Side-chain swaps in a minibinder against an anti-sigma factor antagonist

The target, an anti-sigma factor antagonist from Planosporangium, or possibly one domain of it: MKLAYVVDRSNGETTIVLAGEVDETTNDQLRHVLFDAVSERPKRLTVDLRGLIFLDSGGIGTLVAVRRAAIERRCRFRVTRPQGQVLRVLTVAGVLTALTAADSAREAGGGIGAASGI

The starting binder, a helical protein of 91 residues: MKWLKNVVKEGISPSEIRLKLKTVLYAMPGGMKMYSKEEIEKIHEEIVKEYQELKKKGASEEEIAEALHRKFKEHLGEPFLEFEKEMEEAA

Backbone model:
Amino acid sequence: MKLAYVVDRSNGETTIVLAGEVDETTNDQLRHVLFDAVSERPKRLTVDLRGLIFLDSGGIGTLVAVRRAAIERRCRFRVTRPQGQVLRVLTVAGVLTALTAADSAREAGGGIGAASGI
Amino acid sequence: MKWLKNVVKEGISPSEIRLKLKTVLYAMPGGMKMYSKEEIEKIHEEIVKEYQELKKKGASEEEIAEALHRKFKEHLGEPFLEFEKEMEEAA
Repeated sequence: MKLAYVVDRSNGETTIVLAGEVDETTNDQLRHVLFDAVSERPKRLTVDLRGLIFLDSGGIGTLVAVRRAAIERRCRFRVTRPQGQVLRVLTVAGVLTALTAADSAREAGGGIGAASGI
Repeated sequence: MKWLKNVVKEGISPSEIRLKLKTVLYAMPGGMKMYSKEEIEKIHEEIVKEYQELKKKGASEEEIAEALHRKFKEHLGEPFLEFEKEMEEAA
């Protein structure tokens, strides 16, 4: 099975919707798409996993590395809607909270609308 | 240590240990190229063996987490510590 994606760029924000499978044969494509998006320095990069049915350790590592690159560029980064096997492996790998909480609210509800006094 | 404590608390399989190991390696710049397949399997076997021996001896969850943390640091070095910090700081 292949990896498909749709890129939506609007108002300085980028959303990439993934579908299919991330494995050894598609991980290079995933890296290319996501790192290119980060290099454009959007205000926020969202990676929507709703259509993704398989994710291996290589794909998980790619998501973590992209998150790191986004933070370095002051780009808000978030993964949304992992399901099924994808949700399970992100949980077992211990990266779910970090990947899904970067932008606001879903995990703890902290920081939304805060004065930004930090 | 938090990164390892949660899964050690619930129990972890050899395949789940492999997933955690490879996650760190793939998250590192060039990490999978730094280690051969044979080296990765040897590291995995050592970590699994340590986990199983400690479980057999009735070691506490904290003792197991500390031992696994040492094994990850021993084999993966500073990049592992950076990864662990990134995951814990996001929480």

The site is mostly helical. One stretch of the target supplies Ser57, Gly58, Ile60, Gly61, Val64 and Arg68, and another supplies a largely nonpolar surface from Val89 to Ala98. The binder faces them with helices 1, 2 and 5. Every structure here is computed, and every verdict on binding comes from a prediction about the interface, with nothing measured. Swaps are always in the binder, and each variant is compared with the reference, the best design so far.

What follows from leucine in place of Ala27 and aspartate in place of Glu86? Ala27 touches the target's Val64 and hydrogen-bonds through its backbone to Arg68, with which Glu86 forms a salt bridge. The variant ranks far lower, and no reliable bound arrangement emerges. Leucine may crowd a tight spot, or the shorter acid may reach Arg68 poorly.

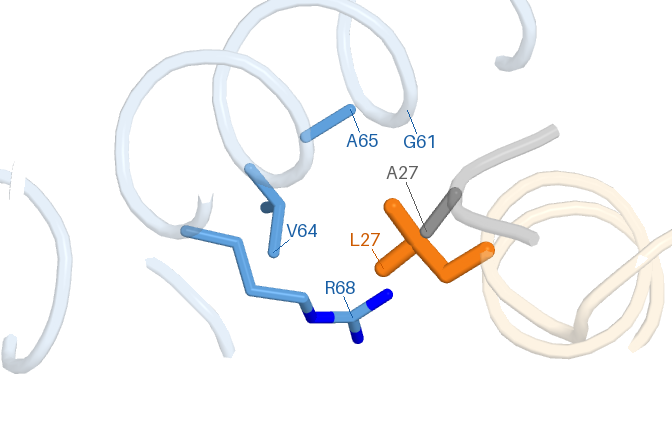
Leucine in place of Ala27 near target Gly61, Val64 and Arg68, with the old side chain gray, the new one orange and target residues blue. Each close-up shows one of several predicted models, with close polar atoms joined by dashes; the description keeps to bonds found in a majority of the models.

How does leucine fare in place of Tyr26, which lies against the target's Ser57 and Gly58? The predicted effect is strongly negative. Leucine keeps those neighbors and adds Gly61, so the contacts do not explain the drop. Perhaps a wholly nonpolar side chain suits this patch of serine and exposed backbone poorly.

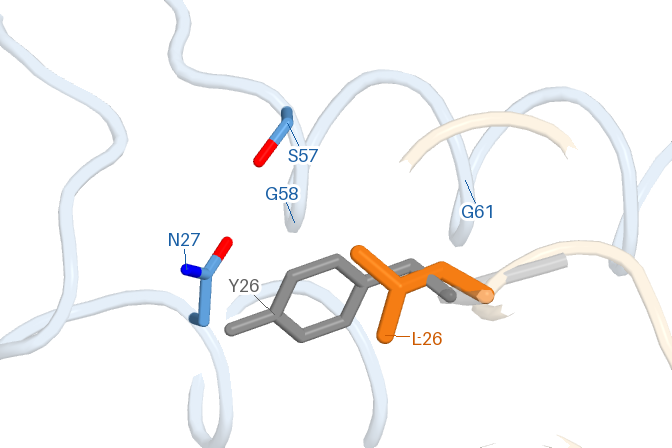
Leucine in place of Tyr26, with target Asn27, Ser57, Gly58 and Gly61.

What about arginine in place of Lys20, together with valine in place of Thr23? Lys20 hydrogen-bonds to the target backbone at Val92 and Ala93, and Thr23 touches Ile60. The pair is computed to be favorable and becomes the reference. Arginine keeps the hydrogen bonds and also rests against Ala93, while valine meets Ser57 as well as Ile60. Binder Ala27 gains target Gly61 and binder Met87 gains Val64, though binder Phe83 loses Val95. A closer fit is plausible, but neither swap can be credited alone.

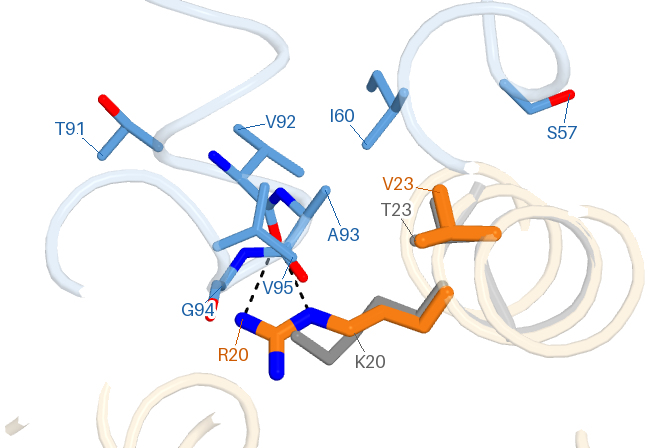
Arginine in place of Lys20 and valine in place of Thr23, with target Ser57, Ile60, Val92 and Ala93.

What happens with tyrosine in place of Trp3 and arginine in place of Tyr26? Trp3 hydrogen-bonds to the target backbone at Ala93 and Gly94, and Tyr26 touches Ser57 and Gly58. This variant ranks lower. Tyr3 touches Ala93 and Gly94 but bonds only to Ala93, and Arg26 keeps the old neighbors. The contacts just gained by binder Ala27 and Met87 disappear, suggesting a looser fit that either swap could cause.

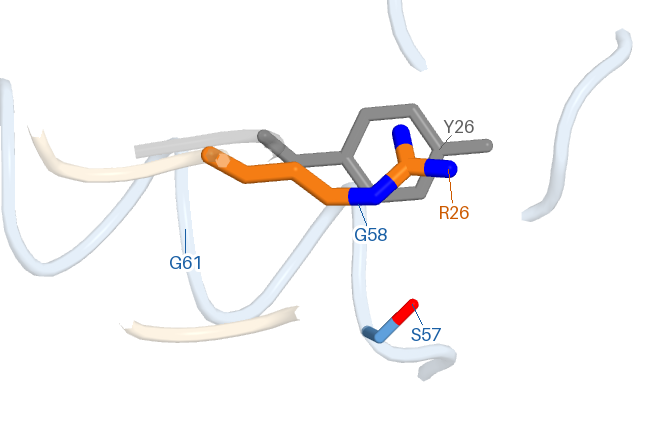
Arginine in place of Tyr26, with target Ser57, Gly58 and Gly61.

Met87, on helix 5, sits among the target's Val64, Val95 and Ala98. What does alanine in its place do? The swap is expected to hurt greatly. Alanine only grazes Gly94, Val95 and Ala98, and although binder Phe83 regains Val95, removing the long side chain probably leaves a nonpolar hollow unfilled.

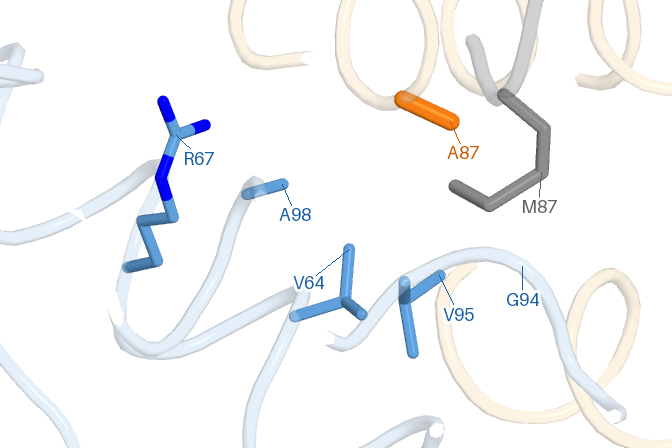
Alanine in place of Met87, with target Val64, Val95 and Ala98.

How does threonine compare in place of Arg20, which hydrogen-bonds to the backbone of the target's Val92 and Ala93? It is computed to be highly unfavorable. Threonine hardly reaches either residue. Binder Tyr26 gains target Gly61, but Ala27 loses it and Met87 loses Val64. The likely need is for a donor long enough to reach the backbone oxygens at the end of a target helix.

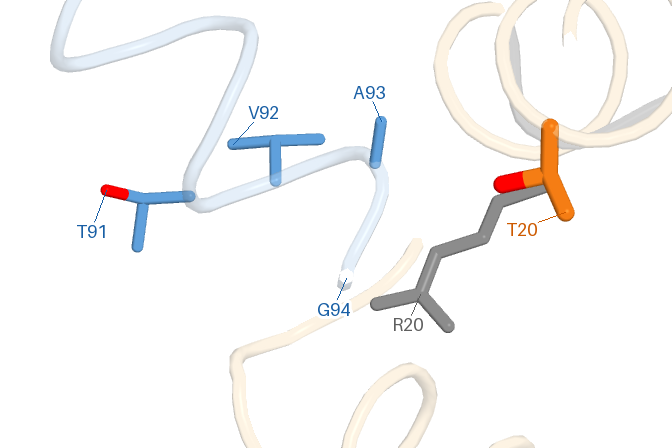
Threonine in place of Arg20, with target Thr91, Val92, Ala93 and Gly94.

What is the effect of asparagine in place of Tyr26, the neighbor of target Ser57 and Gly58? The predicted effect is positive, and this variant becomes the reference, retaining Arg20 and Val23. Asparagine touches only Gly58, so added contact is not the explanation. A compact polar amide may suit this backbone-rich surface better than a bulky ring or the nonpolar leucine tried earlier.

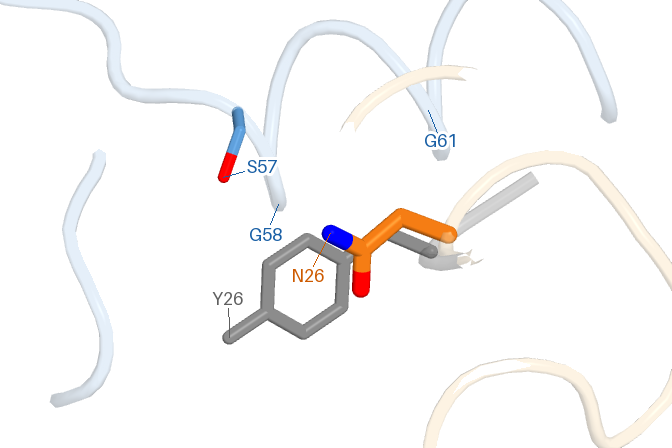
Asparagine in place of Tyr26, with target Ser57, Gly58 and Gly61.

What comes of leucine in place of both Ile17 and Lys22? Ile17 has no lasting contact with the target, and Lys22 only brushes its Ser57. The ranking is about unchanged, and the reference stands. Leu22 now rests against Ser57 while Leu17 stays out of the interface, which suggests that this extra contact is worth little.

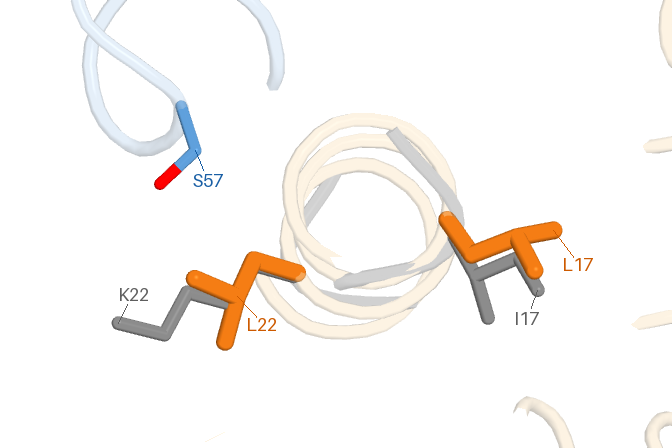
Leucine in place of Ile17 and of Lys22, with target Ser57.

Glu86 lies along the target's Arg68 and pairs with its charge. How does isoleucine do in its place? It ranks lower. Isoleucine still touches Arg68 but cannot form a salt bridge, and the backbone hydrogen bond from binder Ala27 also goes. Binder Glu82 picks up a bridge to Arg68, apparently an inadequate substitute. Glu86 may hold the arginine where Ala27 can meet it.

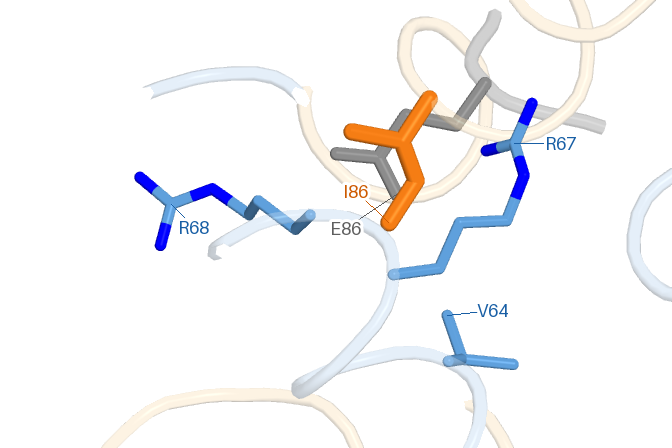
Isoleucine in place of Glu86, with target Val64, Arg67 and Arg68.

What does leucine in place of Lys22 do by itself, where lysine only skims the target's Ser57? The predicted effect is roughly neutral, and the swap is not kept. Leucine again settles against Ser57, whose small polar side chain probably offers it little nonpolar surface to bury.

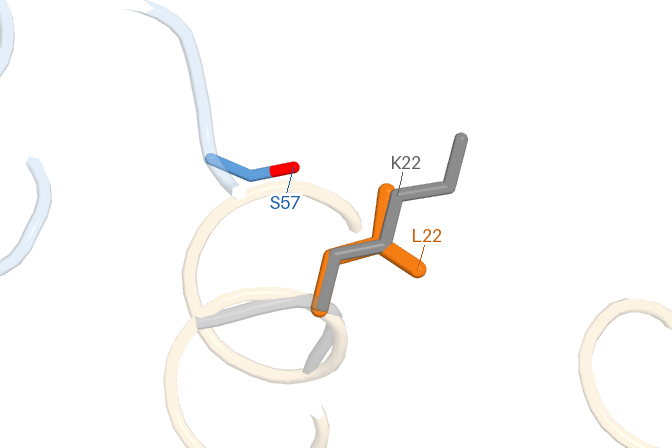
Leucine in place of Lys22, with target Ser57.

What about tryptophan in place of Phe83 and tyrosine in place of Ala91? Phe83 touches the target's Val64, while Ala91, at the binder's end, scarcely meets Thr97. Together they are expected to hurt. Tryptophan adds Val95 and tyrosine lies against Thr97, but binder Met87 loses Val64. The larger ring at position 83 may displace the methionine, though the effects of the swaps cannot be separated.

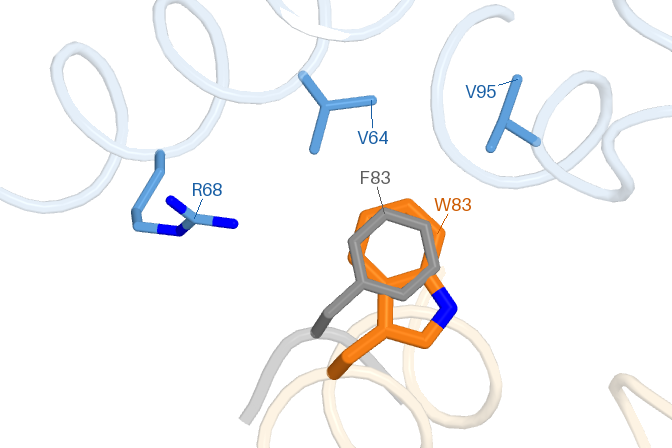
Tryptophan in place of Phe83, with target Val64, Arg68 and Val95.

How does glutamate fare in place of Asn6, a helix 1 residue with no persistent target contact? It ranks about level with the reference, which is retained. Glutamate finds no steady partner either, so its charge is probably too distant to matter.

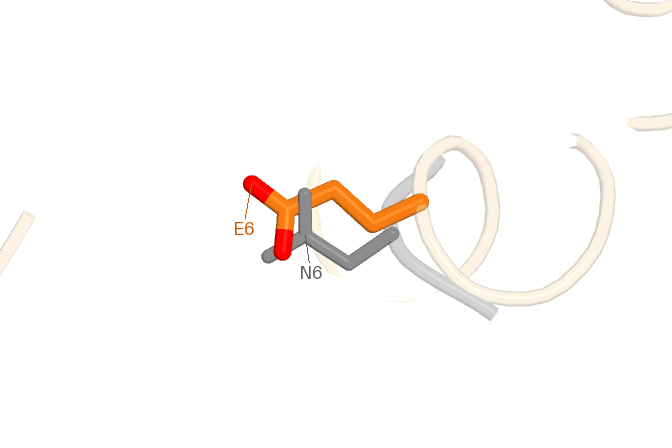
Glutamate in place of Asn6, with no target residue close enough to draw.

What follows from aspartate in place of Ala27 and serine in place of Ala90? Ala27 touches the target's Gly61 and Val64 and bonds through its backbone to Arg68, while Ala90 touches Ala98. The pair is computed to be very unfavorable. Aspartate keeps Val64 and forms a salt bridge with Arg68, but loses Gly61 and the backbone bond. Serine keeps Ala98 and adds a hydrogen bond to Arg67. The new polar links may not repay the cost of forcing a charge into a tight nonpolar spot, although serine could share the blame.

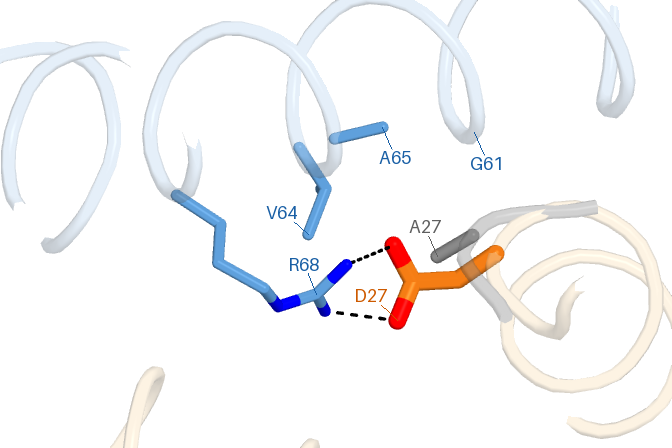
Aspartate in place of Ala27, with target Gly61, Val64, Ala65 and Arg68.

Ile17 makes no stable contact with the target. What does leucine in its place do alone? The ranking is essentially the same, and isoleucine stays. Leucine also remains clear of the target, and these similar side chains presumably serve helix 2 about equally.

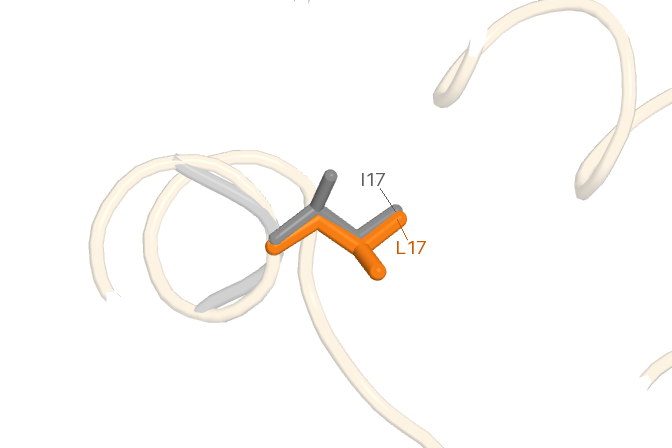
Leucine in place of Ile17, with no target residue near enough to show.

What happens with isoleucine in place of Leu19 and methionine in place of Phe83? Leu19 nestles among the target's Ser57, Val89, Val92 and Ala93, and Phe83 touches Val64. The predicted effect is large and negative. Ile19 retains only Ala93, while Met83 keeps Val64. Binder Met87 loses Val64, and binder Lys22 gains Ser57. Branching nearer the backbone may keep isoleucine from filling leucine's pocket, but losing the aromatic ring could matter too.

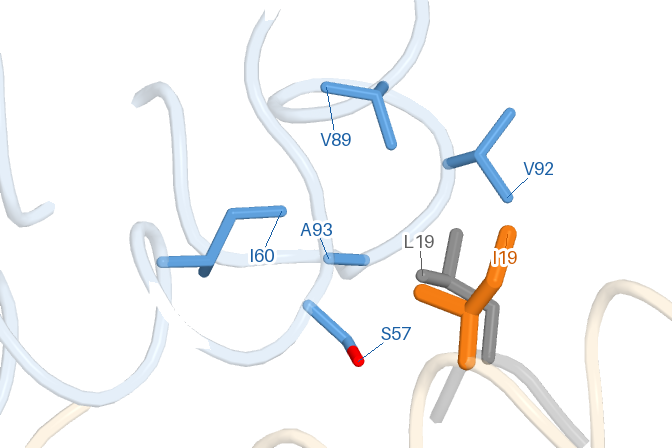
Isoleucine in place of Leu19, with target Ser57, Val89, Val92 and Ala93.

How do valine in place of Leu19 and lysine in place of Phe83 fare, where the old residues meet that same target pocket and Val64, respectively? The variant ranks far lower. No dependable placement on the target is predicted, so new contacts cannot be read. Valine may be too short for the pocket, and lysine may bring an unwelcome charge to a nonpolar surface.

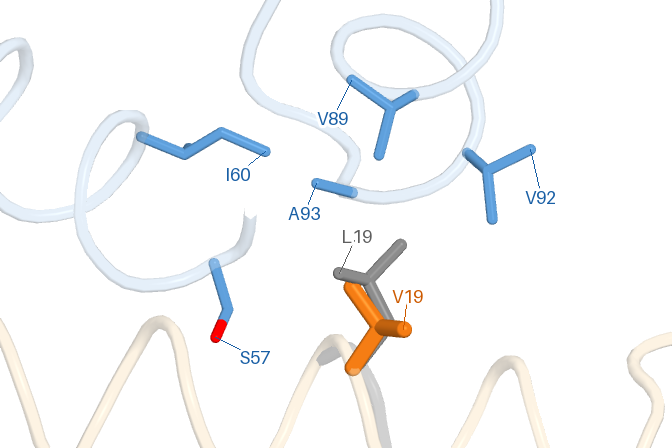
Valine in place of Leu19, laid onto the earlier design's pose, with target Ser57, Val89, Val92 and Ala93.

The best design overall has arginine in place of Lys20, valine in place of Thr23 and asparagine in place of Tyr26. It ranks far higher than the start, and its interface is predicted with confidence.

Its sequence: MKWLKNVVKEGISPSEIRLRLKVVLNAMPGGMKMYSKEEIEKIHEEIVKEYQELKKKGASEEEIAEALHRKFKEHLGEPFLEFEKEMEEAA

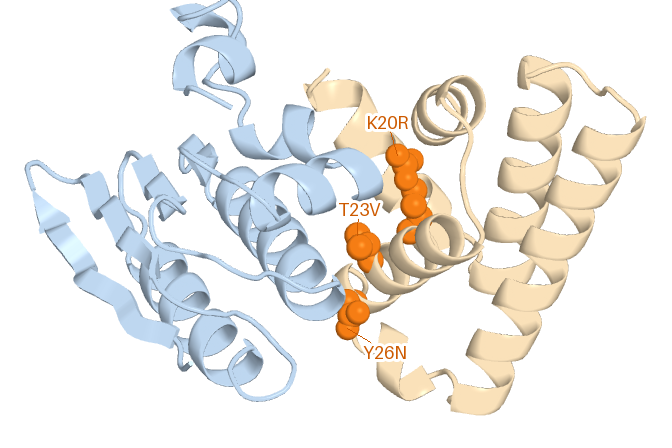
The whole final complex, with the target pale blue, the binder pale orange and the side chains that differ from the start as orange spheres.

Against this target, the predictions favor a closely fitted nonpolar center. On helix 2, that means leucine at 19 for the target's Val89, Val92 and Ala93, valine at 23 for Ile60, and a small alanine at 27 for Gly61 and Val64. On helix 5, it means phenylalanine at 83 and a long methionine at 87 over the target's Val64. Of these positions, only 87 is tested alone, so the other preferences are less certain.

Around that center, the predictions favor a long hydrogen-bond donor at binder position 20 for the target backbone near Val92, a compact polar residue at 26 beside Gly58, and glutamate at 86 for Arg68. Binder Trp3 supplies further bonds to the target backbone, while the swaps tried at 6, 17 and 22 matter little. The changes to avoid, as modelled, are shortening 20 or 87, putting leucine at 26, removing the charge at 86 and, more tentatively, reshaping 19 or 83 or adding bulk or charge at 27.